The target is a CDI immunity protein domain-containing protein from Pseudomonas.

Target sequence: MKWGKLPGDDRDLLFWVLWFAIQCYSDVSLEKLLKRFFTHGSGLLGDPGWEFEFLRNEVGYESYDFSADVDFSGIEPAHMNYSAEIVREALKDSLLALADKEPTKADEVAGLIIKYGL

Starting antibody Fv, with VH and VL each numbered sequentially: VH: QVQLQQSGPRLVRPSQTLSLTCAISGDSVTNKVYSWSWIRQSPSRGLEWLGRTFYMGRWYDDYAVSVKSRITVNPDTSRNQFTLQLNSVTPEDTALYYCARRLKSYDINDIYLDYWGQGTLVTVSS VL: QSALTQPASVSGSPGQSITISCTGTSSNIGGWNGVSWYQQHPDKAPKVLLYEVSKRASGVSSRFSGSKSGNTASLTISGLQAEDQADYHCSSVTSKNTIVFGGGTKLTVL

Every structure and binding outcome here is a prediction from modeling, not a measurement.

The first step paired VH R58L with VH D107S. In CDR-H2, R58 had hydrogen-bonded to the backbone of target F72, while D107 in CDR-H3 had formed salt bridges with target K32 and R36 and rested against L44. With both mutations applied, predicted binding was greatly reduced. The variant could not be placed reliably on the target. Losing those polar contacts may have been the cause, though the effects of the two mutations could not be separated.

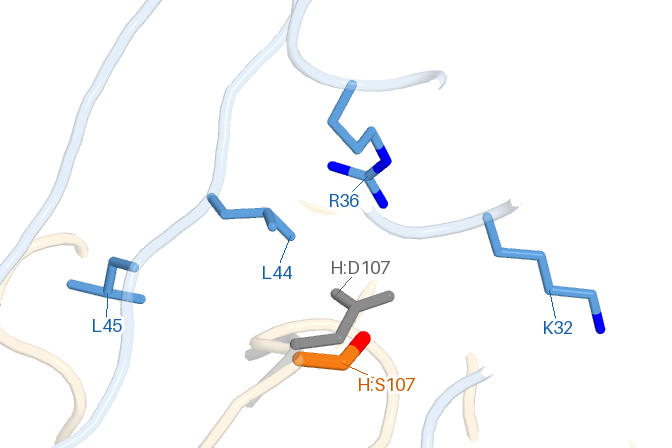
VH D107S near target K32, R36, L44 and L45, with the old side chain in gray, the new one in orange and target residues in blue. These views use one predicted model apiece and draw its polar contacts as dashes; some don't hold up in repeat predictions, and the text doesn't count them.

The second step combined VH V33D with VL S95R. V33 in CDR-H1 had no consistent contact with the target, and S95 in CDR-L3 only grazed target L45. Carrying this pair, the antibody was predicted to bind more readily, and it became the parent sequence. R95 formed a salt bridge with target E51, and VH Y106 gained contact with target W50, while D33 found no steady partner. A long, positive side chain reaching an acidic one is a plausible explanation, but neither mutation was tested alone.

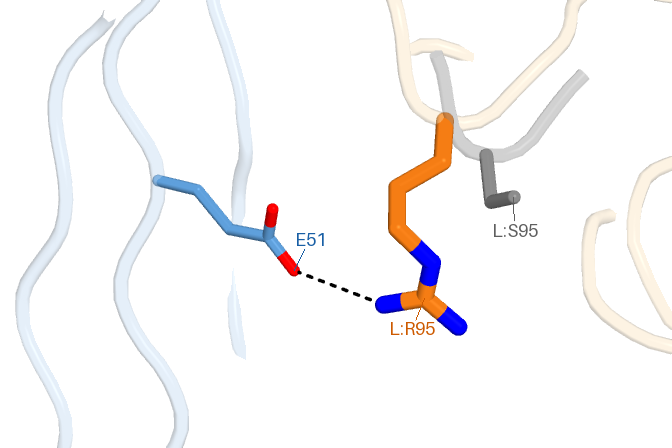
VL S95R beside target E51.

Next came VH F54L in CDR-H2, where the phenylalanine had lain against target D47 and P48. Applied to the parent sequence, it was predicted to be detrimental to binding and was dropped. Leucine kept the contact with D47 but lost P48, although VH I108 gained a backbone hydrogen bond with target L45. The broad ring probably covered this target loop better than a smaller, branched side chain could.

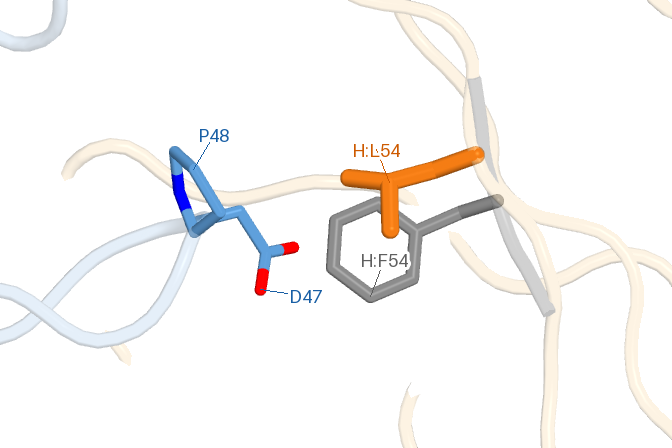
VH F54L with target D47 and P48.

Step four introduced VL N28D at a CDR-L1 position with no lasting target contact. The variant's affinity was estimated to be close to that of the parent sequence, which stayed in place. Aspartate did not engage the target either, so the added charge was probably too distant to matter.

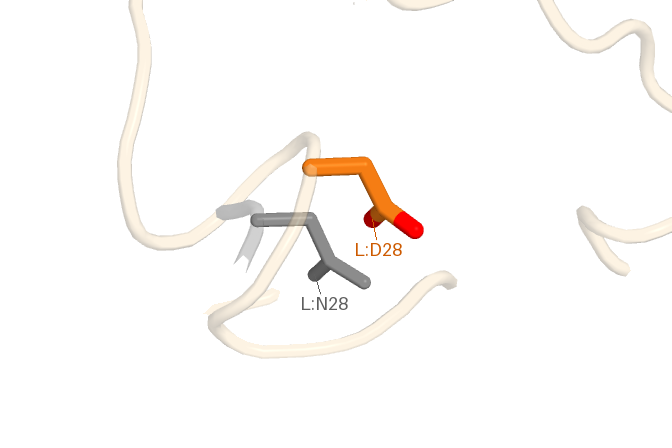
VL N28D, with no target residue near enough to be drawn.

Step five was VH R52H, at a CDR-H2 arginine that had formed a salt bridge with target D47. After this mutation, the antibody was expected to hold the target far more loosely than the parent sequence did, and the variant was set aside. No reliable bound arrangement emerged. Histidine is shorter than arginine and mostly uncharged at neutral pH, so it likely could not replace the charge pairing with D47.

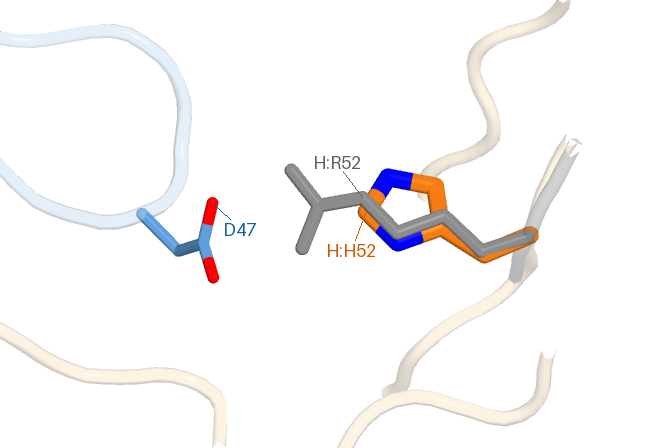
VH R52H near target D47, with the variant overlaid on the pose of the parent sequence.

Step six joined VH R52Y to VH D61I, replacing the same partner of target D47 along with an aspartate that just brushed target F72. With these applied, modeled binding was sharply reduced, and neither was kept. Y52 hydrogen-bonded to D47, and I61 remained at the fringe of F72. VH R102 gained a salt bridge with D47, but VH M56 lost touch with that residue, and VH D62 came close to the like charge of target D69. As with histidine, a neutral residue at position 52 seemed a poor substitute for arginine, though D61I may have contributed.

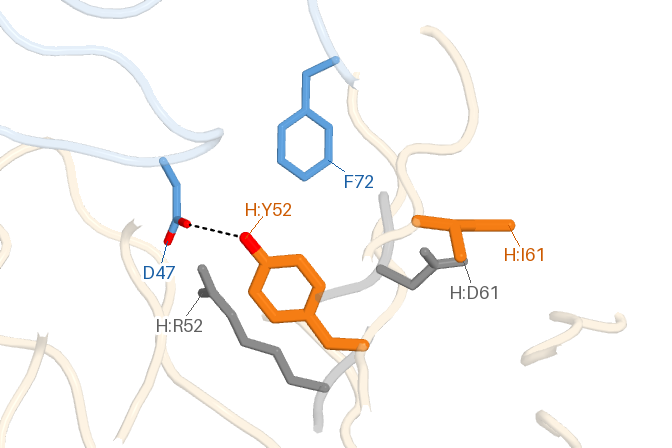
VH R52Y and VH D61I with target D47 and F72.

Step seven brought in VH K32Y and VH D110W. The CDR-H1 lysine had made a salt bridge with target D27, whereas D110 in CDR-H3 had only marginal contact with the target's own K32. The resulting antibody was predicted to bind about as before, and the parent sequence was retained. Y32 settled against target C24, and W110 stayed peripheral. VH D33 gained hydrogen bonds to target S26, and VH F54 reached target F72. Meanwhile, VH F54 and M56 lost target D47, and VH Y60 lost target P48. The gains and losses may have roughly canceled.

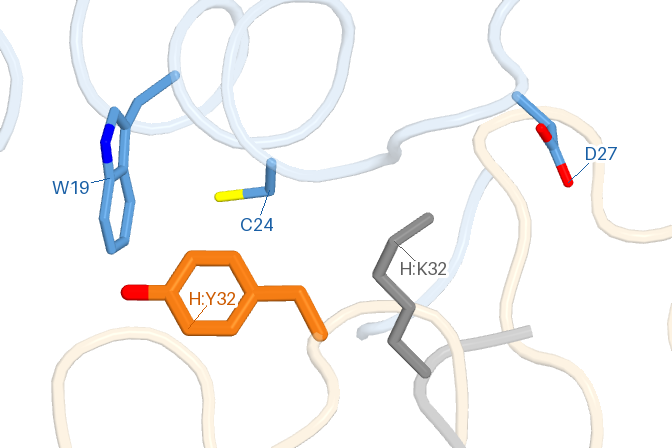
VH K32Y with target W19, C24 and D27.

Step eight tested VH D107S alone. In the parent sequence, D107 had a salt bridge with target R36, leaned on L44 and shared a backbone hydrogen bond with L45. On its own, the mutation was predicted to harm binding, so it was not adopted. Serine barely reached any of the three. VH K32 also lost its salt bridge with target D27 and VH M56 lost target Y25, while VH Y106 gained a hydrogen bond to the backbone of target C24. Aspartate's charge probably helped seat CDR-H3 against the target strand.

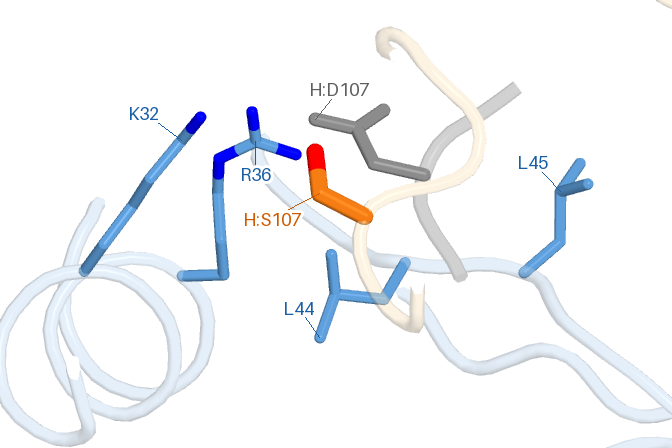
VH D107S with target K32, R36, L44 and L45.

Step nine combined VH R52G with VH I108Y. R52 had paired with target D47, and I108 in CDR-H3 had made a hydrophobic contact with target L45. This variant's affinity was estimated to be far lower than that of the parent sequence, and it was discarded. Its position on the target was too uncertain to assign contacts. The result fit the other replacements of R52, all of which removed the arginine's charge, and left the effect of the bulkier Y108 unknown.

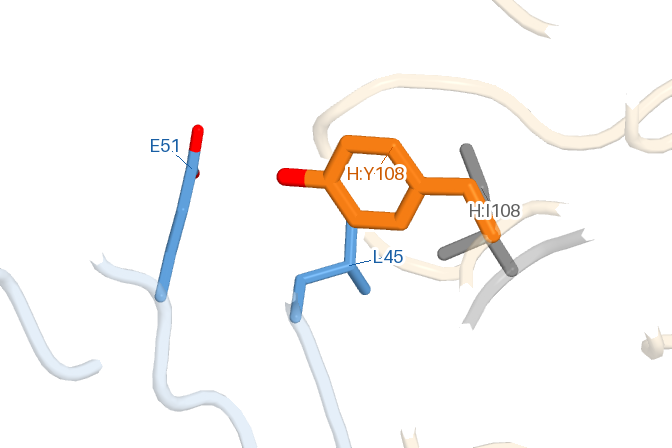
VH I108Y near target L45 and E51, with the variant overlaid on the pose of the parent sequence.

Step ten was VH K104I in CDR-H3, where the lysine had rested against target D47 without forming a salt bridge. After the mutation, the antibody was predicted to grip the target more tightly, and this variant became the parent sequence. Isoleucine touched both D47 and target Y25. VH K32 traded its salt bridge with target D27 for hydrogen bonds to S26 and the C24 backbone, and VH D33 bonded to the S26 backbone. VH F54 and M56 lost contact with D47. The lysine had apparently served mainly to fill space, a job that a hydrophobic side chain may do better beside the ring of Y25.

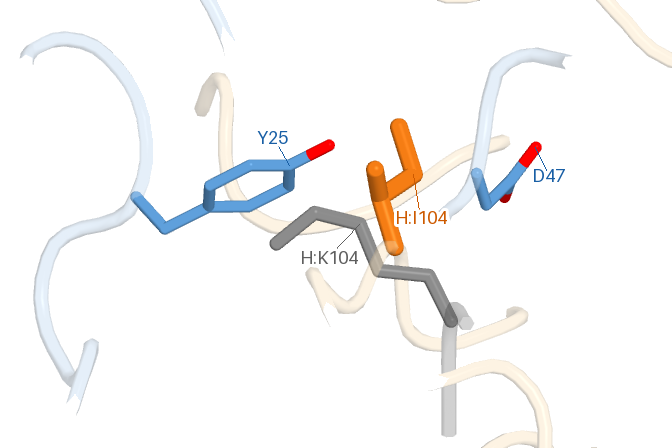
VH K104I with target Y25 and D47.

Step eleven paired VH Y106F with VL N97S. Y106 had nestled among target Y25, V28, K32, L44 and W50 and hydrogen-bonded to the S29 backbone, while N97 in CDR-L3 had touched target D47. With both applied, computed binding was maintained, and the parent sequence stayed unchanged. F106 kept the same neighbors, touching S29 without the hydrogen bond. S97 stayed against D47 and formed hydrogen bonds to it and to the backbone of target G49. Either the ring mattered more than its hydroxyl, or the serine made up for the loss.

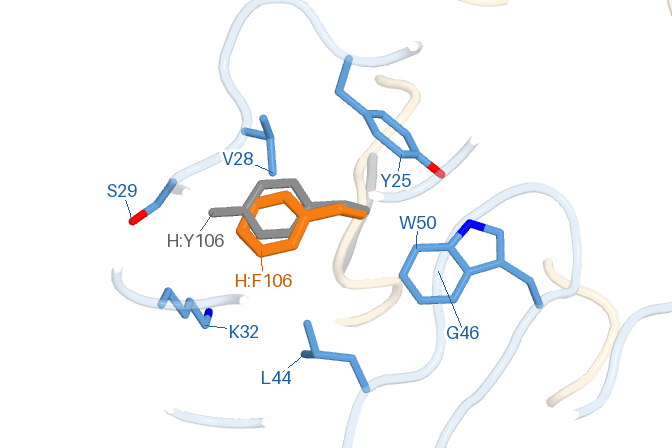
VH Y106F among target Y25, V28, S29, K32, L44, G46 and W50.

Step twelve introduced VL W32F in CDR-L1, where tryptophan had pressed against target L45. The mutated antibody was expected to bind more readily, and it took over as the parent sequence. Phenylalanine only skimmed L45, and no new interactions appeared elsewhere, so the contacts did not explain the gain.

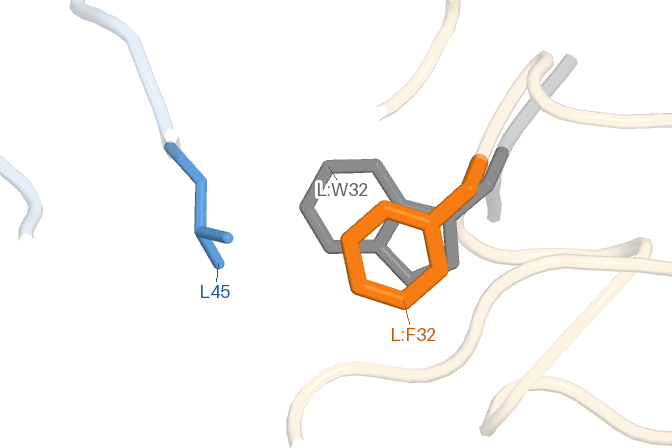
VL W32F beside target L45.

Step thirteen was VH S105G, at a CDR-H3 serine whose backbone had hydrogen-bonded to that of target D47. In this background, the mutation was predicted to weaken binding and was left out. Glycine kept that bond, and its backbone made further hydrogen bonds to target Y25 and D47. However, VH R102 lost its salt bridge with D47, and VH D33 lost its bond to target S26 while nearing the negative charge of D27. VH F54 shifted from target F72 to D47, and VH Y60 regained target P48. Glycine's flexibility may have unsettled the loop and its neighbors.

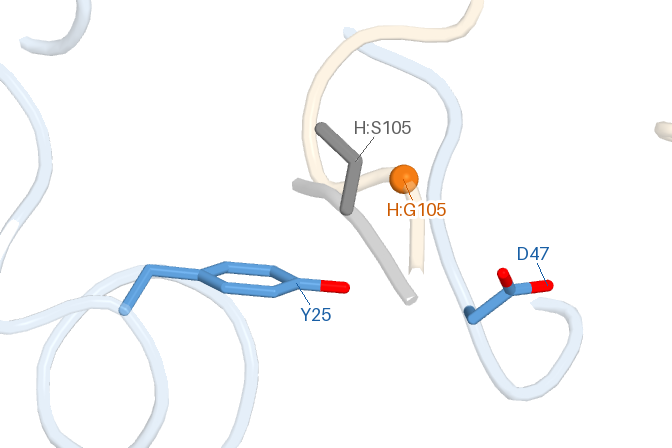
VH S105G with target Y25 and D47.

Step fourteen combined VH D33N with VH G57P. D33 had hydrogen-bonded to target S26, and G57 in CDR-H2 had made only glancing contact with target W19. The variant's affinity was estimated to be far below that of the parent sequence, so both mutations were dropped. Proline sat against W19, but N33 scarcely reached target S26 and D27. VH F54, R102 and D107 lost their respective contacts with target F72, D47 and L44, although D107 gained a salt bridge with target R36 and VH Y60 touched target P48. Proline may have strained a backbone shape suited to glycine, but D33N could also have been responsible.

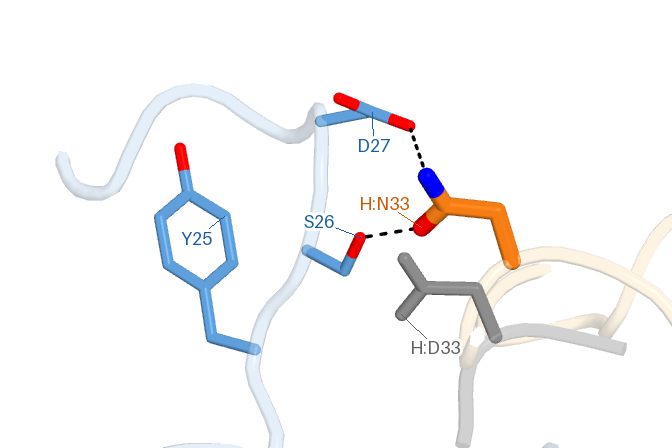
VH D33N with target Y25, S26 and D27.

The best design overall was the variant from step twelve, carrying VH V33D, VH K104I, VL W32F and VL S95R. Its predicted binding was far better than that of the starting antibody, and its interface was modeled with confidence.

Final sequence: VH: QVQLQQSGPRLVRPSQTLSLTCAISGDSVTNKDYSWSWIRQSPSRGLEWLGRTFYMGRWYDDYAVSVKSRITVNPDTSRNQFTLQLNSVTPEDTALYYCARRLISYDINDIYLDYWGQGTLVTVSS VL: QSALTQPASVSGSPGQSITISCTGTSSNIGGFNGVSWYQQHPDKAPKVLLYEVSKRASGVSSRFSGSKSGNTASLTISGLQAEDQADYHCSSVTRKNTIVFGGGTKLTVL

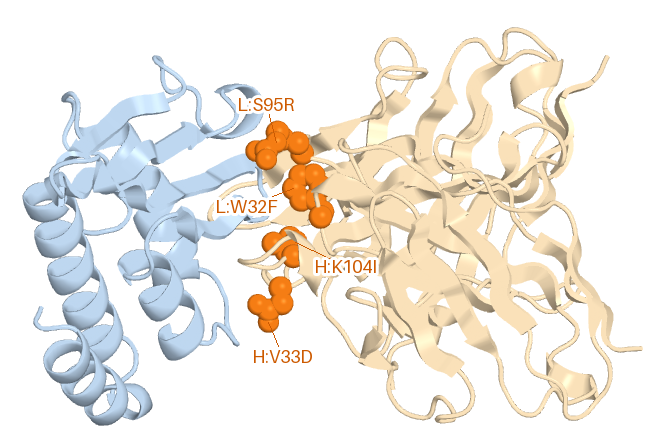
The whole final complex, with the target in pale blue, the antibody in pale orange and side chains that differ from the start as orange spheres.

Taken together, the predictions favor a binder that surrounds target D47 and matches the charges nearby. In the final model, VH R52 and R102 both formed salt bridges with D47, VL R95 paired with target E51, and the acidic VH D107 met target K32. Backbone hydrogen bonds from VH S105 and I108 held CDR-H3 along target D47 and L45. Around these, the favored side chains are an aromatic ring at VH 54 against target P48 and F72, a hydrophobic residue at VH 104 beside target Y25, and phenylalanine over tryptophan at VL 32. An aromatic ring at VH 106 fits among target Y25, V28, L44 and W50, and VH K32 and D33 supply polar partners for target S26.

The predictions argue most strongly against replacing VH R52, and also against trimming VH F54 to leucine, VH D107 to serine or VH S105 to glycine. VH R58L, D61I, I108Y, D33N and G57P deserve caution, though each appeared only as half of a pair that fared much worse.